Biochemist: The target is a TusE/DsrC/DsvC family sulfur relay protein from Pseudomonadota, and the binder is a nanobody.

Target sequence: MNEAENTMTHDGEIPVYDAVKDLSNDELEQTVKKNAAAKNFTLNDEHWGVIHTLVDHYRNDCQTRDCLAAHEQMRFLEEAYESEGGSKYLYMLFDTPDLEKRGVLTQIHELAGLPGLRLDTDKGFGTAF

Starting nanobody: QVQLQESGGGLVQAGDSLRLSCAASGRILIVLRMGWFRQAPGKEREFVAASSYSTYYADSVKGRFTISRNNAKNTVYLQMNSLKPEDTAVYYCVAKVVTRDPDTGRYSLRDYWGQGTQVTVSS

Numbering each chain sequentially, with no antibody scheme, where is the site?

Structural biologist: On a helical surface where the target's acidic Asp45, Glu46, Asp56, Asp61 and Glu84 accompany Gly49, His52, Thr53, Phe76 and Tyr81. All structures and outcomes here are computed, not measured, with each effect drawn from comparing predicted interfaces.

Biochemist: Does the first step, L32V/Y107F, bring stronger binding than the starting design?

Structural biologist: No, predicted binding weakens. Binder Leu32 originally rests against target Gly49, while binder Tyr107 lies against target Thr53, Asp56, His57 and Phe76, hydrogen-bonding to Asp56 and His57. Losing its hydroxyl may matter, but the variant cannot be placed reliably, and neither substitution is isolated.

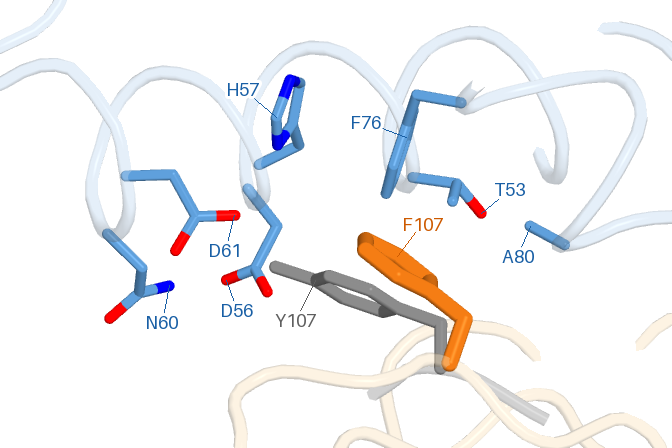
Y107F overlaid on the earlier pose, with the old side chain gray, the new one orange, and target residues including Asp56, His57 and Phe76 blue. Here and below, any dashes link polar atoms that lie close in one sampled model; the discussion ignores those that don't recur across predictions.

Biochemist: Is binding preserved, improved or reduced following Y53F/Y107N?

Structural biologist: Reduced, in the prediction, with no dependable pose. Binder Tyr53 only grazes target Asn44 beforehand, so I suspect position 107, where asparagine is too small to replace an aromatic ring's packing.

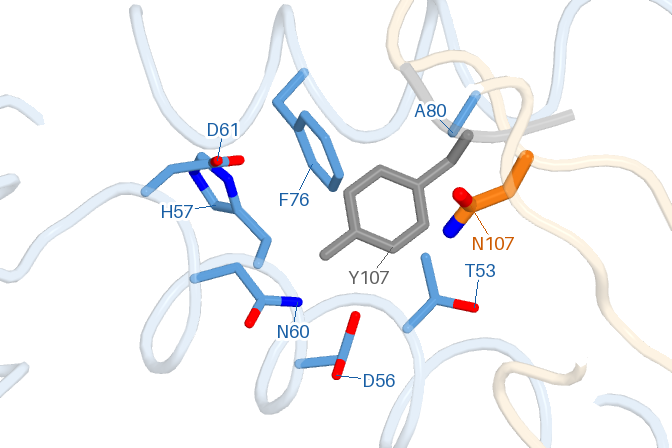
Y107N with target Thr53, Asp56, His57 and Phe76.

Biochemist: Tell me whether L109H improves affinity.

Structural biologist: Yes, predicted affinity improves greatly, making this the incumbent, the design that further substitutions build on. Binder Leu109 leans on target Tyr81 and Glu84. Histidine keeps the Tyr81 packing and adds hydrogen bonds to target Thr53 and Tyr81. Its polar ring apparently suits two hydroxyl-bearing neighbours better than a hydrocarbon does.

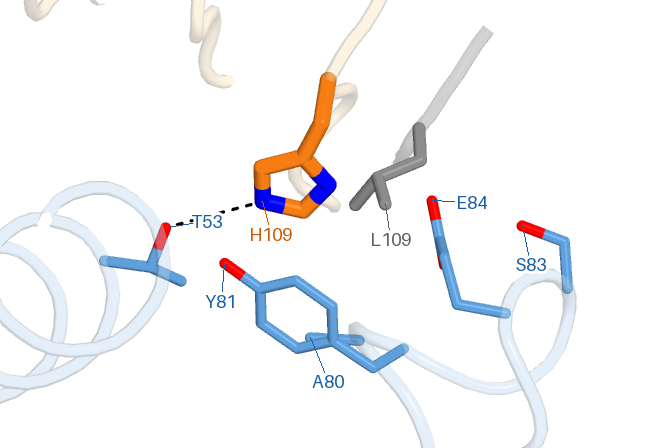
L109H with target Thr53, Tyr81 and Glu84.

Biochemist: Does L32F/Y53R bind more strongly than the incumbent?

Structural biologist: No, modelled binding weakens sharply. In the incumbent, binder Leu32 sits against target Trp48 and Gly49, and binder Tyr53 now contacts target Trp48 and hydrogen-bonds to Glu29. Phenylalanine may be too bulky, or arginine a poor replacement for the ring, but the variant has no reliable pose to tell us.

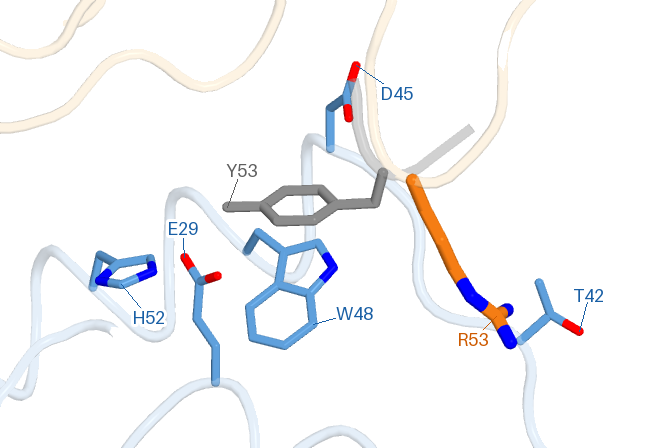
Y53R overlaid on the earlier pose, with target Glu29, Asp45 and Trp48.

Biochemist: Is binding preserved, improved or reduced after L29F/H109L?

Structural biologist: Greatly reduced, by prediction, and the placement is uncertain. Reverting binder His109 removes the side chain that hydrogen-bonds to target Thr53 and Tyr81. Enlarging binder Leu29, which lies against target Asp56, may also cost something.

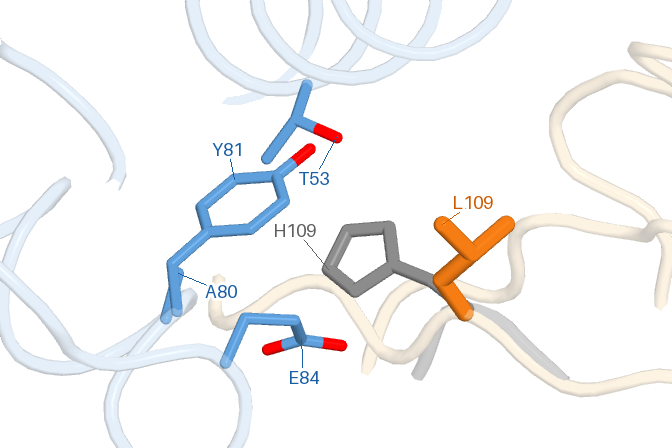
H109L overlaid on the earlier pose, with target Thr53, Tyr81 and Glu84.

Biochemist: Does V98N/R100K improve affinity?

Structural biologist: No, computed affinity drops steeply. Binder Val98 hardly reaches target Thr53, whereas asparagine hydrogen-bonds to it and to the target's Gly49 backbone. But binder Arg100's packing against target Asn60 and salt bridge to Asp61 give way to glancing lysine contacts. Binder His109 also trades its bond to target Thr53 for one to the Ala80 backbone. The new bonds seem not to repay the losses.

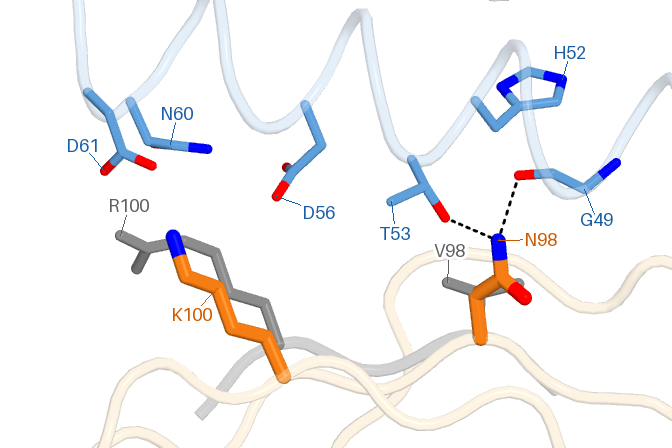
V98N/R100K with target Gly49, Thr53, Asn60 and Asp61.

Biochemist: Does L32G strengthen binding?

Structural biologist: No, predicted binding is far weaker. Binder Leu32 covers target Trp48 and Gly49, while glycine merely brushes target Asp45. Removing the side chain probably leaves that nonpolar patch uncovered and may loosen the loop.

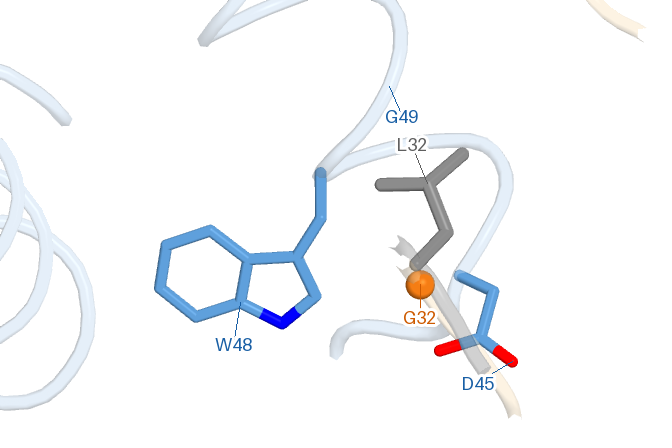
L32G with target Asp45, Trp48 and Gly49.

Biochemist: Is binding preserved, improved or reduced with S54E/Y56R?

Structural biologist: Improved, in the model, and both substitutions join the incumbent. Neither CDR2 position holds a steady target contact before or after. Elsewhere, binder Arg33 gains a salt bridge to target Glu46, and the binder's Tyr53 backbone hydrogen-bonds to target Asp45. The benefit may be indirect, through loop positioning.

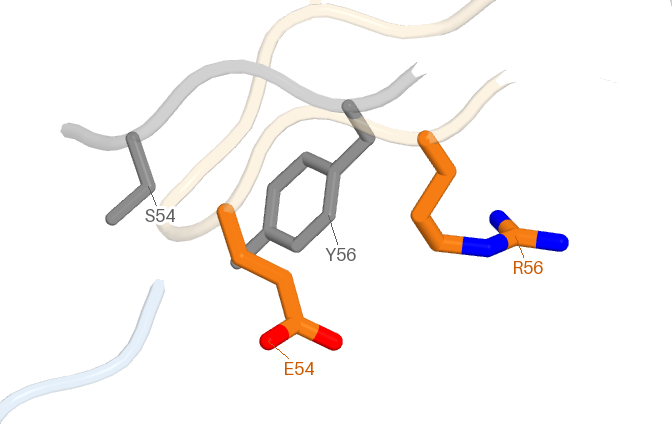
S54E/Y56R, with no target residue near enough to draw.

Biochemist: Tell me whether I30T raises affinity.

Structural biologist: No, expected affinity falls a long way. Both residues contact target His52, so the contacts do not explain it. Perhaps a hydroxyl is costly to bury there.

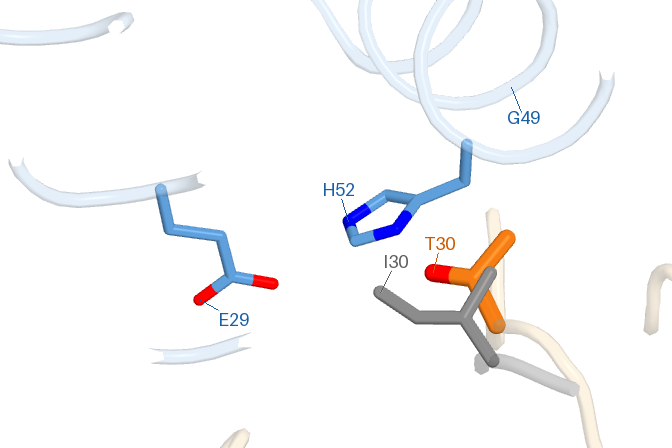
I30T with target Glu29, Gly49 and His52.

Biochemist: Does L29P/Y53S give stronger binding?

Structural biologist: No, computed binding weakens. Binder Leu29 touches target His52 and Asp56, but proline keeps only Asp56. Binder Ser53 retains the backbone bond to target Asp45 and adds another hydrogen bond to it, yet loses tyrosine's packing against target Asn44. Binder Arg33 also loses target Glu46. Either substitution could be responsible.

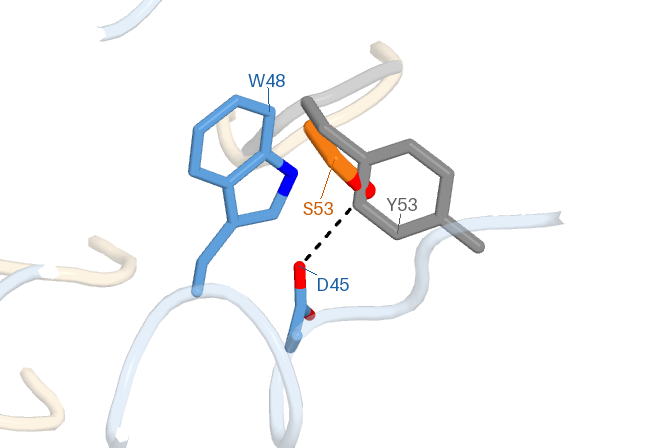
Y53S with target Asp45 and Trp48, the old binder overlaid on the new pose.

Biochemist: Is binding preserved, improved or reduced following E54S/H109L?

Structural biologist: Predicted binding is greatly reduced. Binder Leu109 rests against target Tyr81 and Glu84 without histidine's hydrogen bonds. Binder Leu32 loses target Trp48, and binder Arg33 loses a salt bridge to target Asp45. Binder position 54 makes no lasting contact either way.

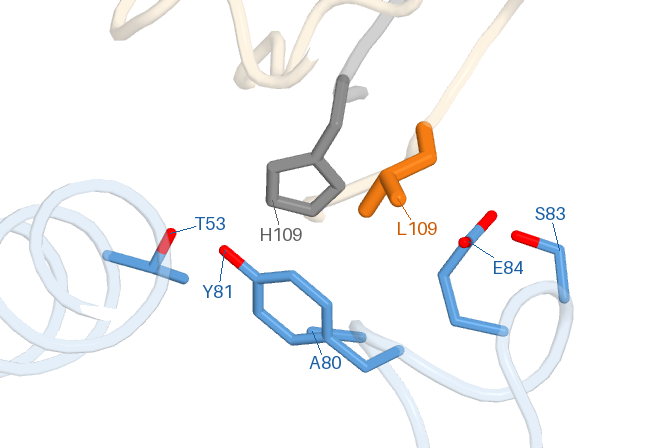
H109L with target Thr53, Tyr81 and Glu84.

Biochemist: And does H109L alone improve affinity?

Structural biologist: No, modelled affinity drops. The hydrogen bonds to target Thr53 and Tyr81 vanish again. Binder Leu32 and Arg33 lose contacts, although binder Leu29 and Ile30 gain some. This isolates histidine's value, and the larger fall in the previous step suggests that binder Glu54 helps too.

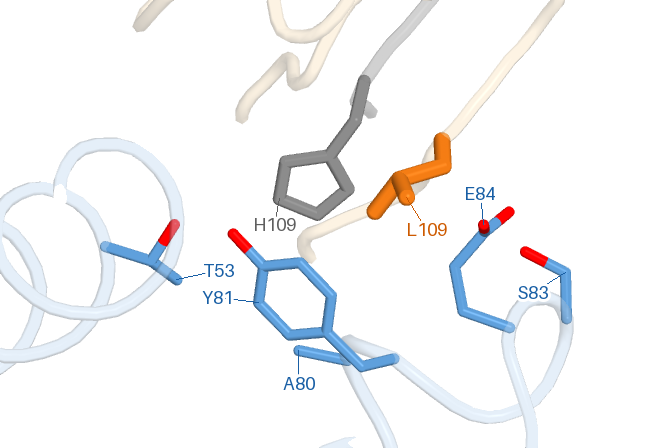
H109L with target Thr53, Ala80, Tyr81 and Glu84.

Biochemist: Does R100K by itself bring stronger binding?

Structural biologist: No, binding is predicted to weaken. Lysine pairs with target Asp56 in place of arginine's contacts with target Asn60 and Asp61. Among other shifts, binder Tyr107 stops packing against target His57. Charge is conserved, so arginine's reach and flat guanidinium group probably matter.

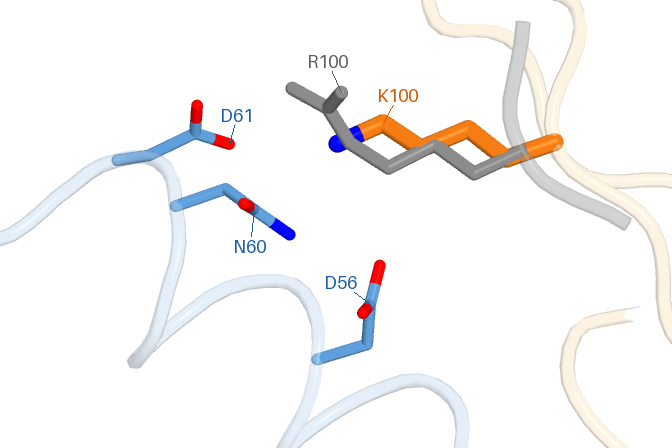
R100K with target Asp56, Asn60 and Asp61.

Biochemist: Is binding preserved, improved or reduced by L32I?

Structural biologist: Reduced, as computed. Isoleucine keeps target Gly49 but exchanges Trp48 for Asp45, while binder Tyr53 shifts from target Asn44 to Lys33 and Trp48. Branching closer to the backbone seems to fit this patch less well.

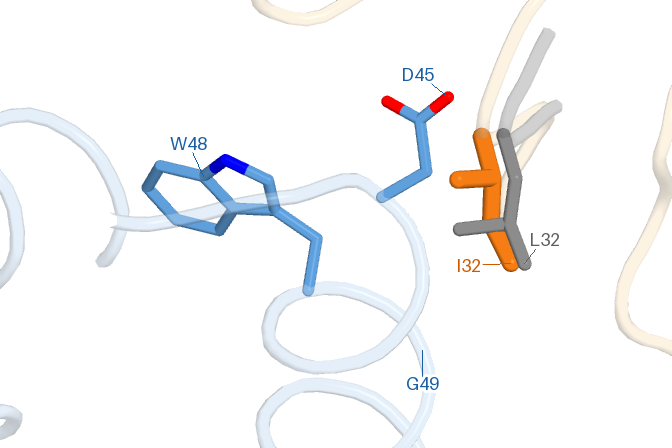
L32I with target Asp45, Trp48 and Gly49.

Biochemist: Tell me whether I30V/S52K improves affinity.

Structural biologist: Yes, predicted affinity improves, and both enter the incumbent. Binder Val30 keeps isoleucine's contact with target His52. Binder Ser52 scarcely meets target Asp45, whereas lysine forms a salt bridge with target Glu29. Binder Tyr53 also engages Glu29, and the binder's Leu29 backbone bonds to target Asn25. In exchange, binder Arg33 loses target Glu46, and Tyr53 loses target Asn44 and its backbone bond to Asp45. The new salt bridge is a plausible cause, but neither substitution is tested alone.

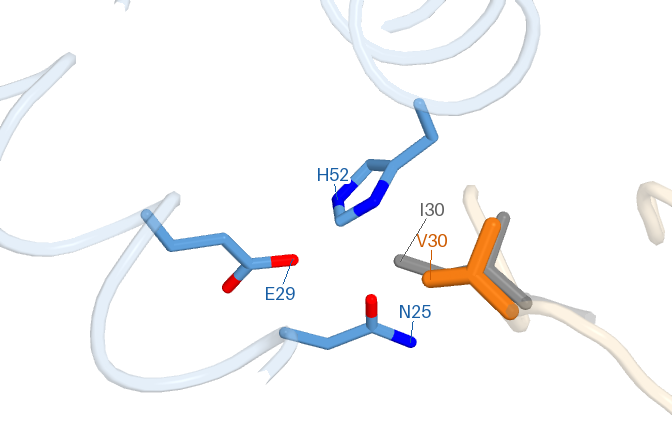
I30V with target Asn25, Glu29 and His52.

Biochemist: Does Y53V/Y107W bind more strongly than the incumbent?

Structural biologist: No, predicted binding is much weaker, with no trustworthy pose. In the incumbent, binder Tyr53 hydrogen-bonds to target Glu29 and His52 and lies against Trp48, while binder Tyr107 bonds to target Asp56 and the His57 backbone. Valine lacks both ring and hydroxyl, and tryptophan may be too large, so either could hurt.

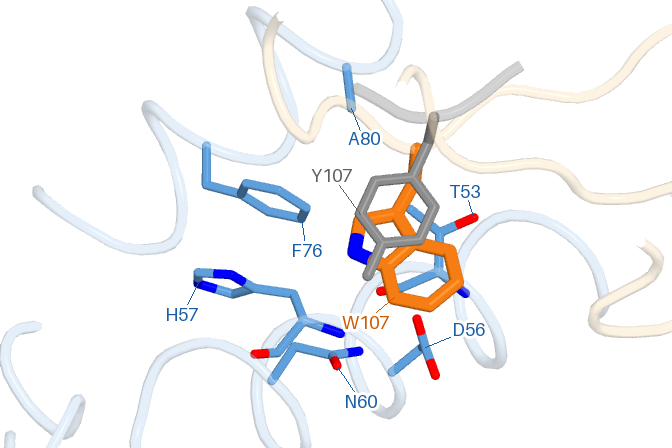
Y107W overlaid on the earlier pose, with target Asp56, His57 and Phe76.

Biochemist: Which design comes out best overall?

Structural biologist: The one carrying I30V/S52K/S54E/Y56R/L109H. Its modelled interface is confident, and it is predicted to bind far better than the start.

Final sequence: QVQLQESGGGLVQAGDSLRLSCAASGRILVVLRMGWFRQAPGKEREFVAASKYETRYADSVKGRFTISRNNAKNTVYLQMNSLKPEDTAVYYCVAKVVTRDPDTGRYSHRDYWGQGTQVTVSS

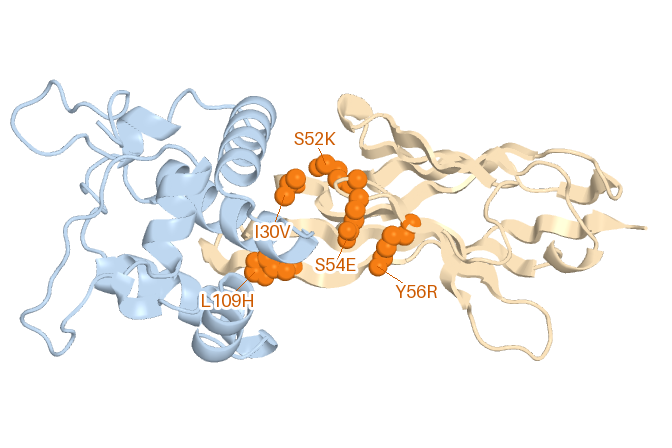
The final complex, with the target pale blue, the binder pale orange, and side chains that differ from the start as orange spheres.

Biochemist: What does this target want from a binder?

Structural biologist: The predictions favor closely fitted side chains, often combining packing with hydrogen bonds. Single substitutions support binder His109 against target Thr53 and Tyr81, binder Leu32 over target Trp48 and Gly49, binder Arg100 near target Asn60, and a nonpolar residue at binder position 30 against target His52.

Paired substitutions give less direct support for keeping binder Leu29 and Tyr107 beside target Asp56, placing binder Lys52 and Tyr53 by target Glu29, and using binder Glu54 and Arg56 outside the contact surface.

On the binder, the predictions argue against shrinking or rebranching Leu32, and against threonine at 30, lysine at 100 or leucine at 109. Every step replacing Tyr53 or Tyr107 also fares worse, though always alongside another substitution. Matching a residue's size or charge is not enough to preserve predicted binding here.